Mutating a nanobody against a glycoside hydrolase family 95-like protein

The target, a glycoside hydrolase family 95-like protein from Bacteroidota (possibly one domain of it): MLLQSNGKDAVIRFLPALPSAEQWSKGKVTGMRARNGFTVDFEWDRGTLKKAQLKAGIDGICQLVLPLGMIILDENGKHLEIQYINNGVVKFNTFKGKLYQLVSRV

The starting nanobody, numbered sequentially along the chain: QVQLVESGGGLVRPGGSLRLSCAASGSSVSDLIMGWYRQAPGKQRELVARILLVGGTVYADSVKGRFTISRDNAKNAVYLQMNSLKPEDTAVYYCNAKDVLRGGIDYWGQGTQVTVSS

Modelled complex:
């Protein structure tokens, strides 16, 4: 399972059960559907998320587990207003048709 | 530091096509948010198209379905395929790169003129 969003509050979780085999240590997926109308593309390397993109299909709220060392940007590359909940979960407003990016801080 | 050089502009009749190219140096285009902006005389510079880090694209409403942005990591370049051109597309087109790892610093090319005229 590369993407999970079927839990409480539809929290998006990246790589919840990534296989440990070497052929799965690096990869890219596109067009994965998440609850609340999100389409998700992402890349990982060495078993950890490297970058991700979410497209909002409806106006609403996104909740996701933000991996340590990553930030969230809008489609203009600007920081979002995000709310930290608990257990690494963040919450932010999304607008239909807009893109949001998760990227590593260097 | 990132340097951007645009090419491919010119004069074309309405309904024609052009392909703009933007060659980047100083950083990989795969690490940058790349985009095309345009500025017509007497108007403010406006976003035309943007390609994000994972490959998602954003287009101005006025060009959707006619223009396509793409990225070639091997050539370290970004392109704008412009089809079904209209006189309203006449402008100087600028390549833009945003380095999100450096606080979102914007880099700009010098621009290339596109003129759509009968």
């Amino acid at each position: 399972m590369l993407l999970q969003s079927n839990g409480k509050d539809a929290v998006i979780r990246f790589l919840p059960a990534l296989p440990s085999a070497e052929q799965w240590s690096k990869g890219k997926v596109t067009g994965m559907r998440a609850r609340n109308g999100f389409t998700v593309d992402f890349e990982w390397d060495r078993g950890t998320l490297k970058k991700a993109q979410l497209k909002a299909g409806i106006d609403g709220i996104c909740q996701l587990v933000l991996p340590l060392g990553m930030i969230i940007l809008d489609e203009n590359g600007k920081h979002l207003e995000i709310q930290y909940i608990n257990n690494g979960v963040v919450k932010f407003n999304t607008f239909k048709g807009k893109l949001y990016q998760l990227v590593s801080r260097v | 530091q990132v340097q951007l050089v645009e090419s491919g502009g010119g004069l074309v009749r309405p309904g024609g096509s052009l392909r703009l190219s933007c060659a980047a140096s100083g950083s990989s285009v795969s690490d940058l948010i790349m985009g095309w902006y345009r500025q017509a005389p007497g108007k403010q510079r406006e976003l035309v198209a943007r390609i994000l880090l994972v490959g998602g694209t954003v287009y101005a409403d006025s060009v959707k379905g006619r223009f396509t942005i793409s990225r070639d990591n091997a050539k370290n370049a970004v392109y704008l395929q412009m089809n079904s051109l209209k006189p309203e597309d006449t402008a100087v087109y600028y390549c833009n790169a945003k380095d999100v790892l450096r606080g979102g610093i914007d880099y700009w090319g010098q621009g290339t003129q596109v003129t759509v005229s009968s």

All structures and binding changes here are computed predictions, not measurements.

Q: The starting design is the first reference. Its L101, in CDR3, packs against the target's last residue, V106. Which way does predicted affinity move with L101H?

A: Sharply downward. No reliable bound structure emerges. Histidine's rigid, polar ring may be a poor substitute for leucine beside a nonpolar valine.

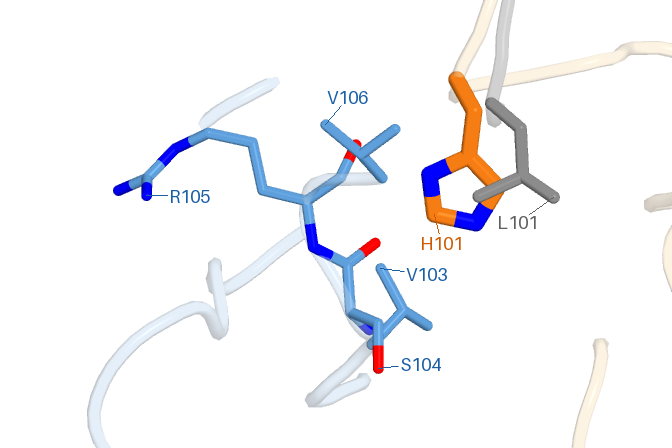
Binder mutation L101H near target V103, S104, R105 and V106, with the old side chain gray, the new one orange and target residues blue. Dashes in these pictures mark polar contacts in a single prediction; some don't hold up in repeat predictions, and the text doesn't count them.

Q: Binder L52, in CDR2, lies against target E75, L99 and Q101. With L52Q, would the modelled binder hold on more firmly?

A: No, far less firmly, and its placement becomes uncertain. Glutamine probably puts a polar amide where target L99 and the carbon stems of its neighbors suit a hydrophobic partner.

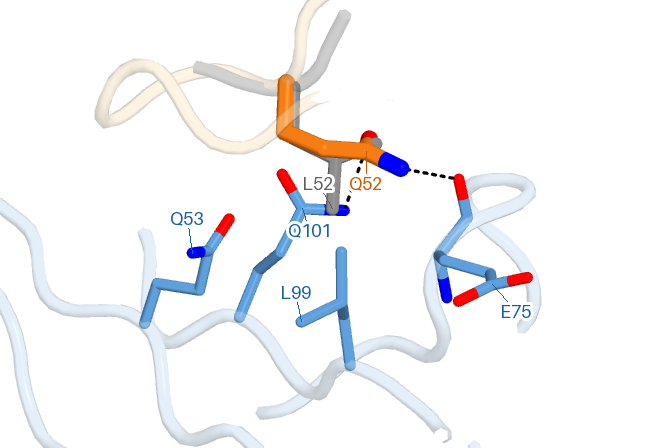
Binder mutation L52Q with target Q53, E75, L99 and Q101.

Q: Would L101V, which shortens the binder leucine resting on target V106, disrupt predicted binding?

A: No, it looks undisturbed, and the reference stays. Valine only grazes target S104 and R105, so leucine's packing on V106 appears dispensable. That suggests histidine's trouble lies in what it adds.

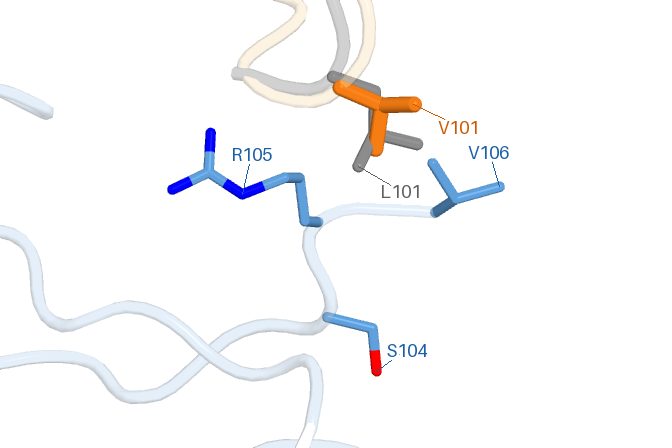
Binder mutation L101V with target S104, R105 and V106.

Q: Binder G56, in CDR2, makes a backbone hydrogen bond to target Q53. Does G56P strengthen predicted binding?

A: No, it gets much weaker, with no dependable pose. Proline lacks a backbone NH and restricts the loop's shape, either of which could undo a contact made through glycine's backbone.

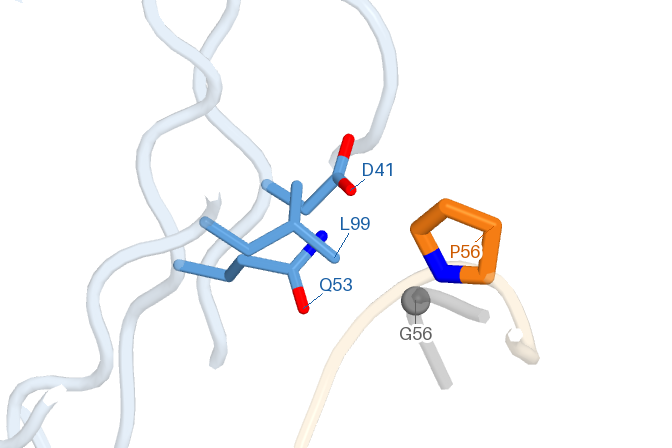
Binder mutation G56P with target D41, Q53 and L99.

Q: Binder V54, in CDR2, nestles against the target's strand residues D41, K51, A52 and Q53. Is V54K predicted to bind better?

A: No, far worse, and the model cannot settle on a complex. Although target D41 offers an opposite charge, lysine would probably be partly buried, and close to the positive target K51.

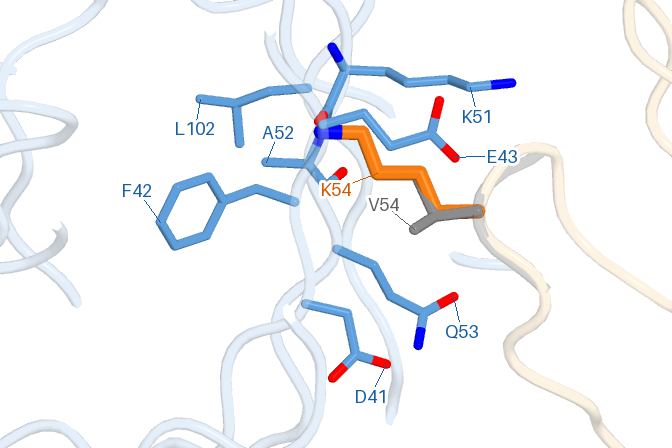
Binder mutation V54K, laid onto the earlier design's pose, with target D41, E43, K51, A52 and Q53.

Q: G56Y puts an aromatic ring on the binder glycine whose backbone bonds to target Q53. In which direction does computed affinity go?

A: Steeply down, again without a trustworthy pose. Tyrosine keeps the NH that proline lacks, so tight space or a backbone shape peculiar to glycine better explains both results.

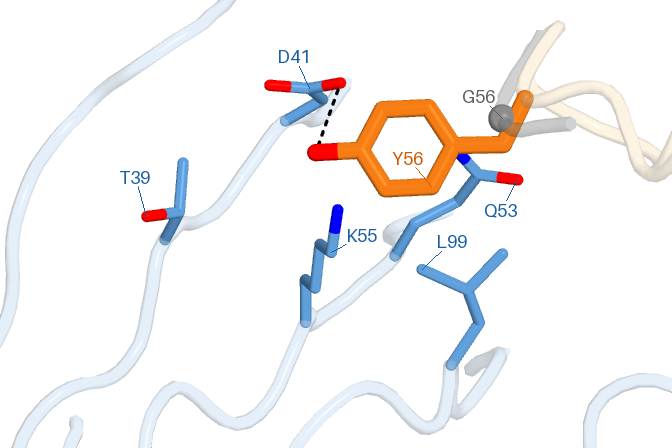
Binder mutation G56Y with target T39, D41, Q53, K55 and L99.

Q: V54L lengthens the binder side chain touching target D41, K51, A52 and Q53. Would the predicted grip be firmer?

A: Yes, firmer, and this design becomes the reference. Leucine keeps valine's partners and also reaches target E43. Binder L53 loses its backbone hydrogen bond to target K51, but fuller coverage of the strand surface apparently outweighs that.

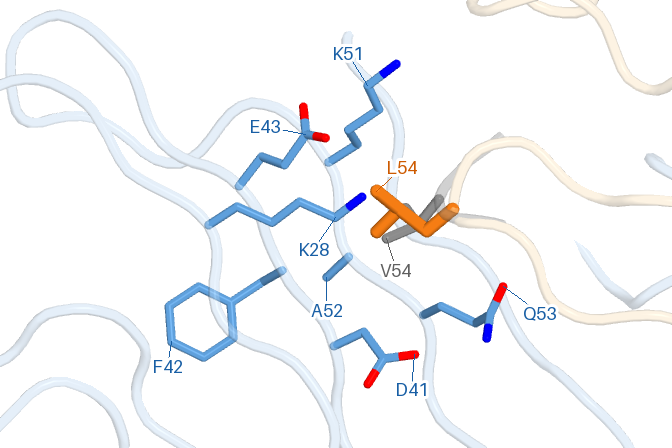
Binder mutation V54L with target D41, E43, K51, A52 and Q53.

Q: In CDR2, binder R50 hydrogen-bonds to the backbone of target E75 and to N76, which it also leans on, while binder T57 just brushes target L99. Would R50T/T57A disrupt modelled binding?

A: Yes, it weakens, and the V54L reference stands. Binder T50 only skims target E75, and binder A57 still brushes target L99. The lost arginine bonds are a possible cause, but neither mutation is tested alone.

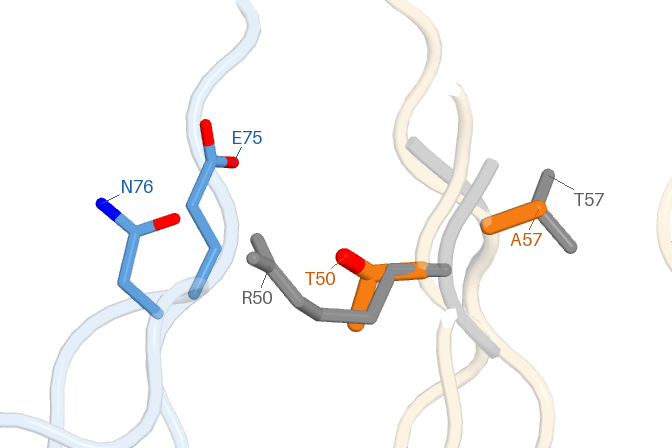
Binder mutations R50T/T57A with target E75 and N76.

Q: Binder S30, in CDR1, hydrogen-bonds through its backbone to target K51. Does S30Y strengthen computed binding?

A: No, it stays about the same, so S30 remains. Tyrosine keeps the backbone bond, and both packs against and hydrogen-bonds to target E43. These additions may merely repay the cost of displacing water from the glutamate.

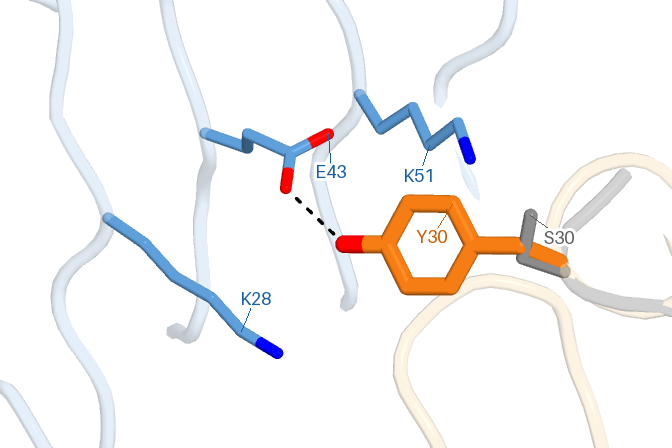
Binder mutation S30Y with target K28, E43 and K51.

Q: Binder V58, in CDR2, rests against target E75. Does V58L improve predicted binding?

A: No, it binds far worse. Leucine still rests against E75, so the contacts do not explain the drop. Valine's compact, strand-favoring shape may matter here.

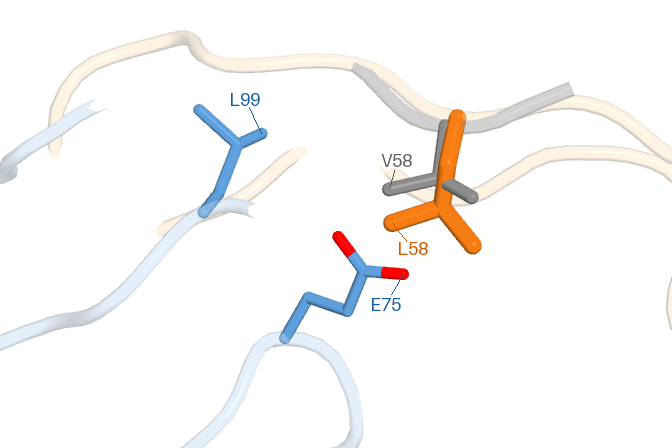
Binder mutation V58L with target E75 and L99.

Q: R50S/L101A replaces the binder arginine bonded to target E75 and N76, and the binder leucine lying on target V106. Which way does expected affinity move?

A: Upward, and both mutations join V54L in the reference. Binder S50 only grazes target E75, while binder A101 forms a backbone-to-backbone hydrogen bond with target V106. Binder V100 gains packing on target V103, and binder R102 on target V106. Binder L53 now lies against target K51, giving up target V103 and its backbone bond to target Q101.

A smaller residue at 101 may let CDR3 settle closer, but neither mutation can take the credit alone. The result does show that R50's bonds are not essential, which weakens them as an explanation for R50T/T57A.

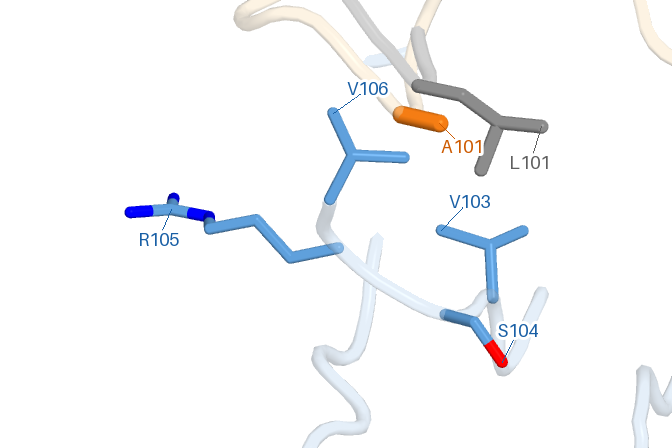
Binder mutation L101A with target V103, S104, R105 and V106.

Q: In this reference, binder G56 still bonds through its backbone to target Q53. With G56H, would the modelled hold be firmer?

A: No, much looser, and no convincing complex forms. Histidine, tyrosine and proline all point to a need for glycine's size or flexibility, though small replacements such as alanine are untested.

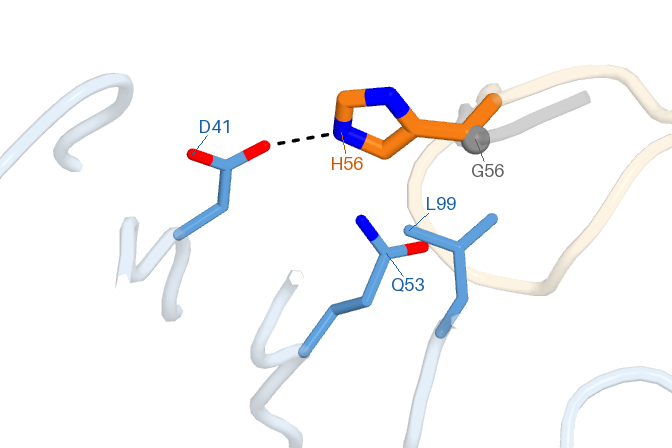
Binder mutation G56H with target D41, Q53 and L99.

Q: Binder A101 shares a backbone hydrogen bond with target V106. Would A101S disrupt predicted binding?

A: Yes, it weakens, and alanine stays. Serine loses that bond and hardly meets V106. Binder R102 also stops packing on target V106, and binder L53 on target K51. Serine is small, so size cannot be everything: together with histidine, it suggests this position prefers nonpolar side chains.

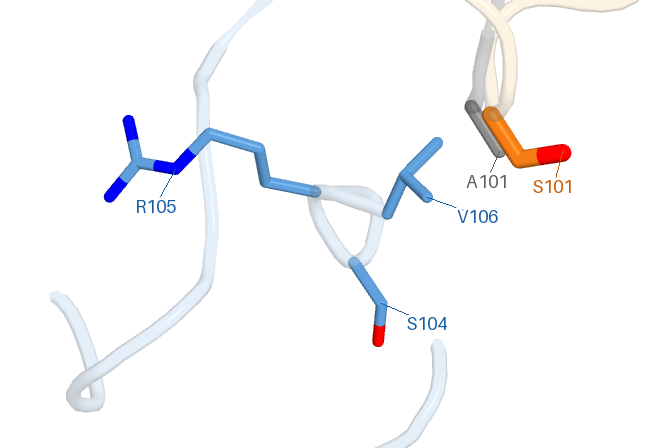
Binder mutation A101S with target S104, R105 and V106.

Q: Binder I33, in CDR1, makes only glancing contact with target G77 and Q101. Does I33Q strengthen computed binding?

A: Yes, it does, and I33Q is carried into the reference. Glutamine hydrogen-bonds to target Q101 and to the backbone of target E75, while binder L52 stops packing on E75. An amide can both donate and accept hydrogen bonds, which likely suits polar groups that isoleucine leaves unpaired.

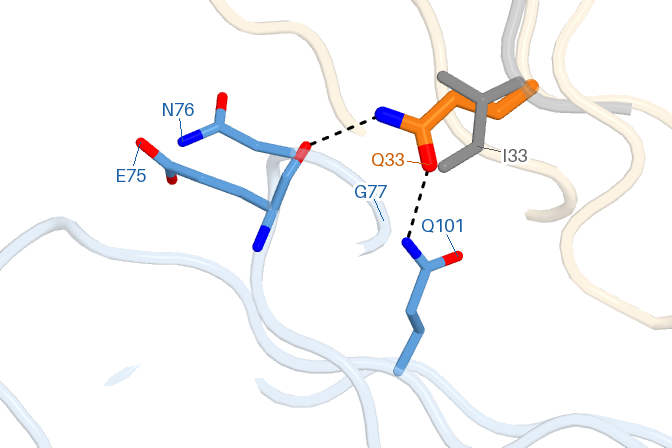
Binder mutation I33Q with target E75, N76, G77 and Q101.

Q: Binder G55, in CDR2, lightly touches target Q53. Is G55H expected to bind better?

A: No, worse, so glycine is kept. Histidine only skims target K28 and Q53, and binder K98 gains packing on target G77. Those contacts do not account for the loss; the loop may simply turn more easily with glycine.

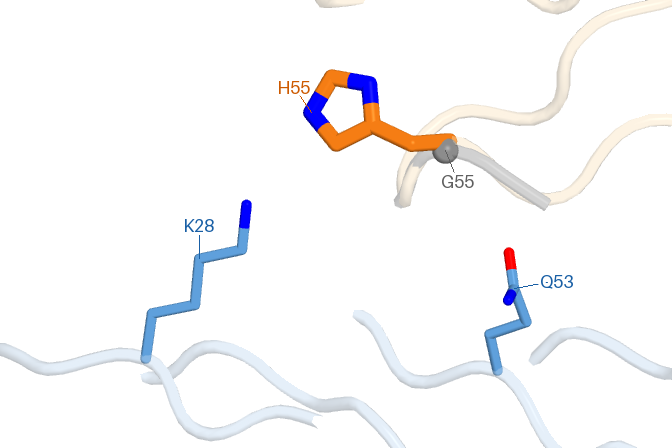
Binder mutation G55H with target K28 and Q53.

Q: Binder L54 covers target D41, E43, K51, A52 and Q53. In which direction does predicted affinity move with L54V, a return to the starting residue?

A: Downward, so leucine stays. Valine keeps the other partners but falls short of target E43. Leucine's advantage thus holds in two backgrounds, supporting the idea that its extra reach matters.

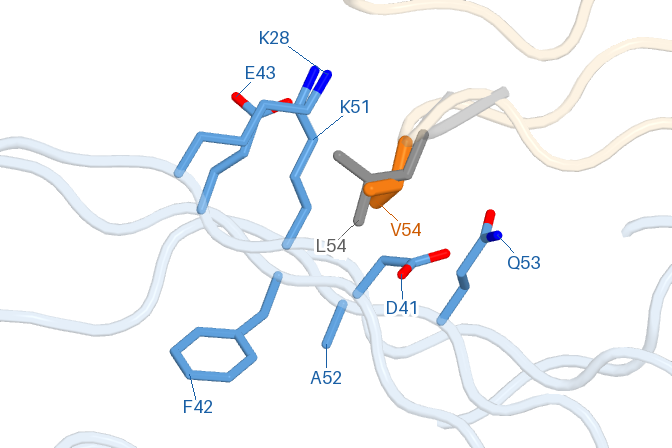
Binder mutation L54V with target D41, E43, K51, A52 and Q53.

Q: L54G removes the binder side chain spanning those same target residues. Would the modelled binder hold on more firmly?

A: No, far less firmly. Glycine keeps only a faint touch on target Q53. Binder L53 trades packing on target K51 for a backbone hydrogen bond to it, and binder L52 regains target E75, but these shifts apparently cannot replace leucine's buried surface.

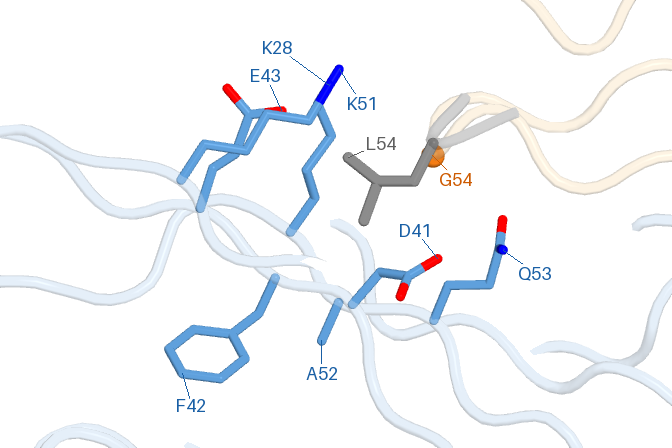
Binder mutation L54G with target D41, E43, K51, A52 and Q53.

Q: L54E puts a negative charge where the binder leucine meets target D41, E43, K51, A52 and Q53. Would it disrupt predicted binding?

A: Yes, severely, leaving no reliable pose. Glutamate could pair with target K51, but would sit near the acidic D41 and E43. Since lysine also fares badly here, this patch seems to favor nonpolar packing over either charge.

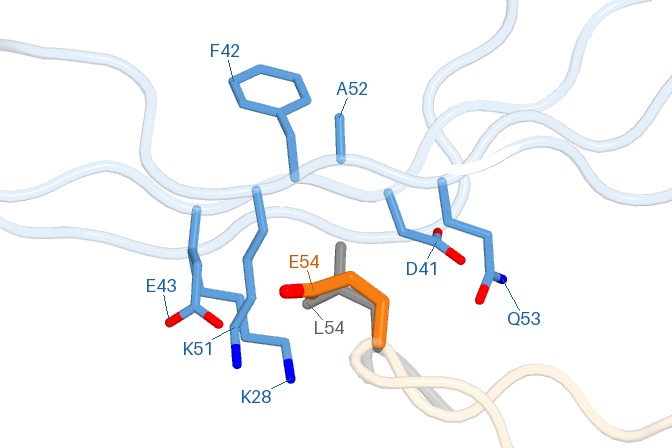
Binder mutation L54E with target D41, E43, K51, A52 and Q53.

The best design overall carries I33Q/R50S/V54L/L101A. It is predicted to bind far better than the start, with a confidently modelled interface.

Its sequence: QVQLVESGGGLVRPGGSLRLSCAASGSSVSDLQMGWYRQAPGKQRELVASILLLGGTVYADSVKGRFTISRDNAKNAVYLQMNSLKPEDTAVYYCNAKDVARGGIDYWGQGTQVTVSS

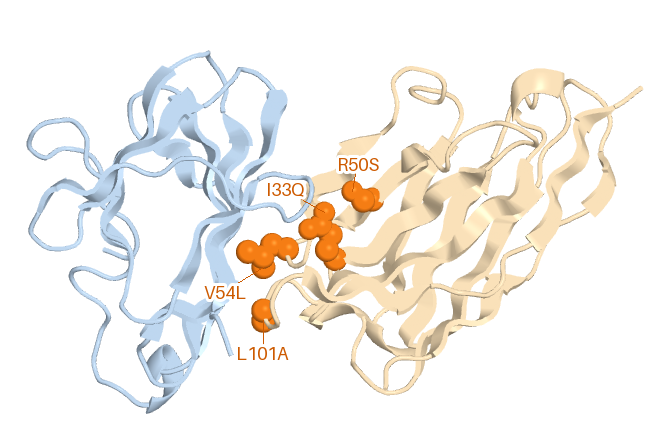
The whole final complex, with the target pale blue, the binder pale orange and side chains that differ from the start as orange spheres.

For this target, the predictions favor nonpolar CDR2 side chains laid across its strands. Leucine is the best residue tried at binder position 54, covering target D41, E43, K51, A52 and Q53. Binder L52 sits on target L99 and Q101, binder L53 on target K51, and binder V58 on target E75. The binder's G55 and G56 are best left as glycines, with G56 bonding through its backbone to target Q53.

In CDR1, the predictions favor polar contacts, notably binder Q33 bridging target Q101 and the E75 backbone. Target K51 also receives a backbone hydrogen bond from binder S30 and a salt bridge from binder D31, which is never varied. In CDR3, binder V100 packs on target L73 and V103, while binder A101 and R102 meet target V106. Position 101 appears to suit a nonpolar residue, with alanine favored alongside serine at 50. Binder K98 ends up near the like-charged target K78, a possible weakness that remains untested.

The predictions argue against charge or glycine at binder position 54, glutamine at 52, histidine or serine at 101, leucine at 58, histidine at 55, and proline or aromatic rings at 56. Extra contacts alone, as with S30Y, need not raise predicted affinity.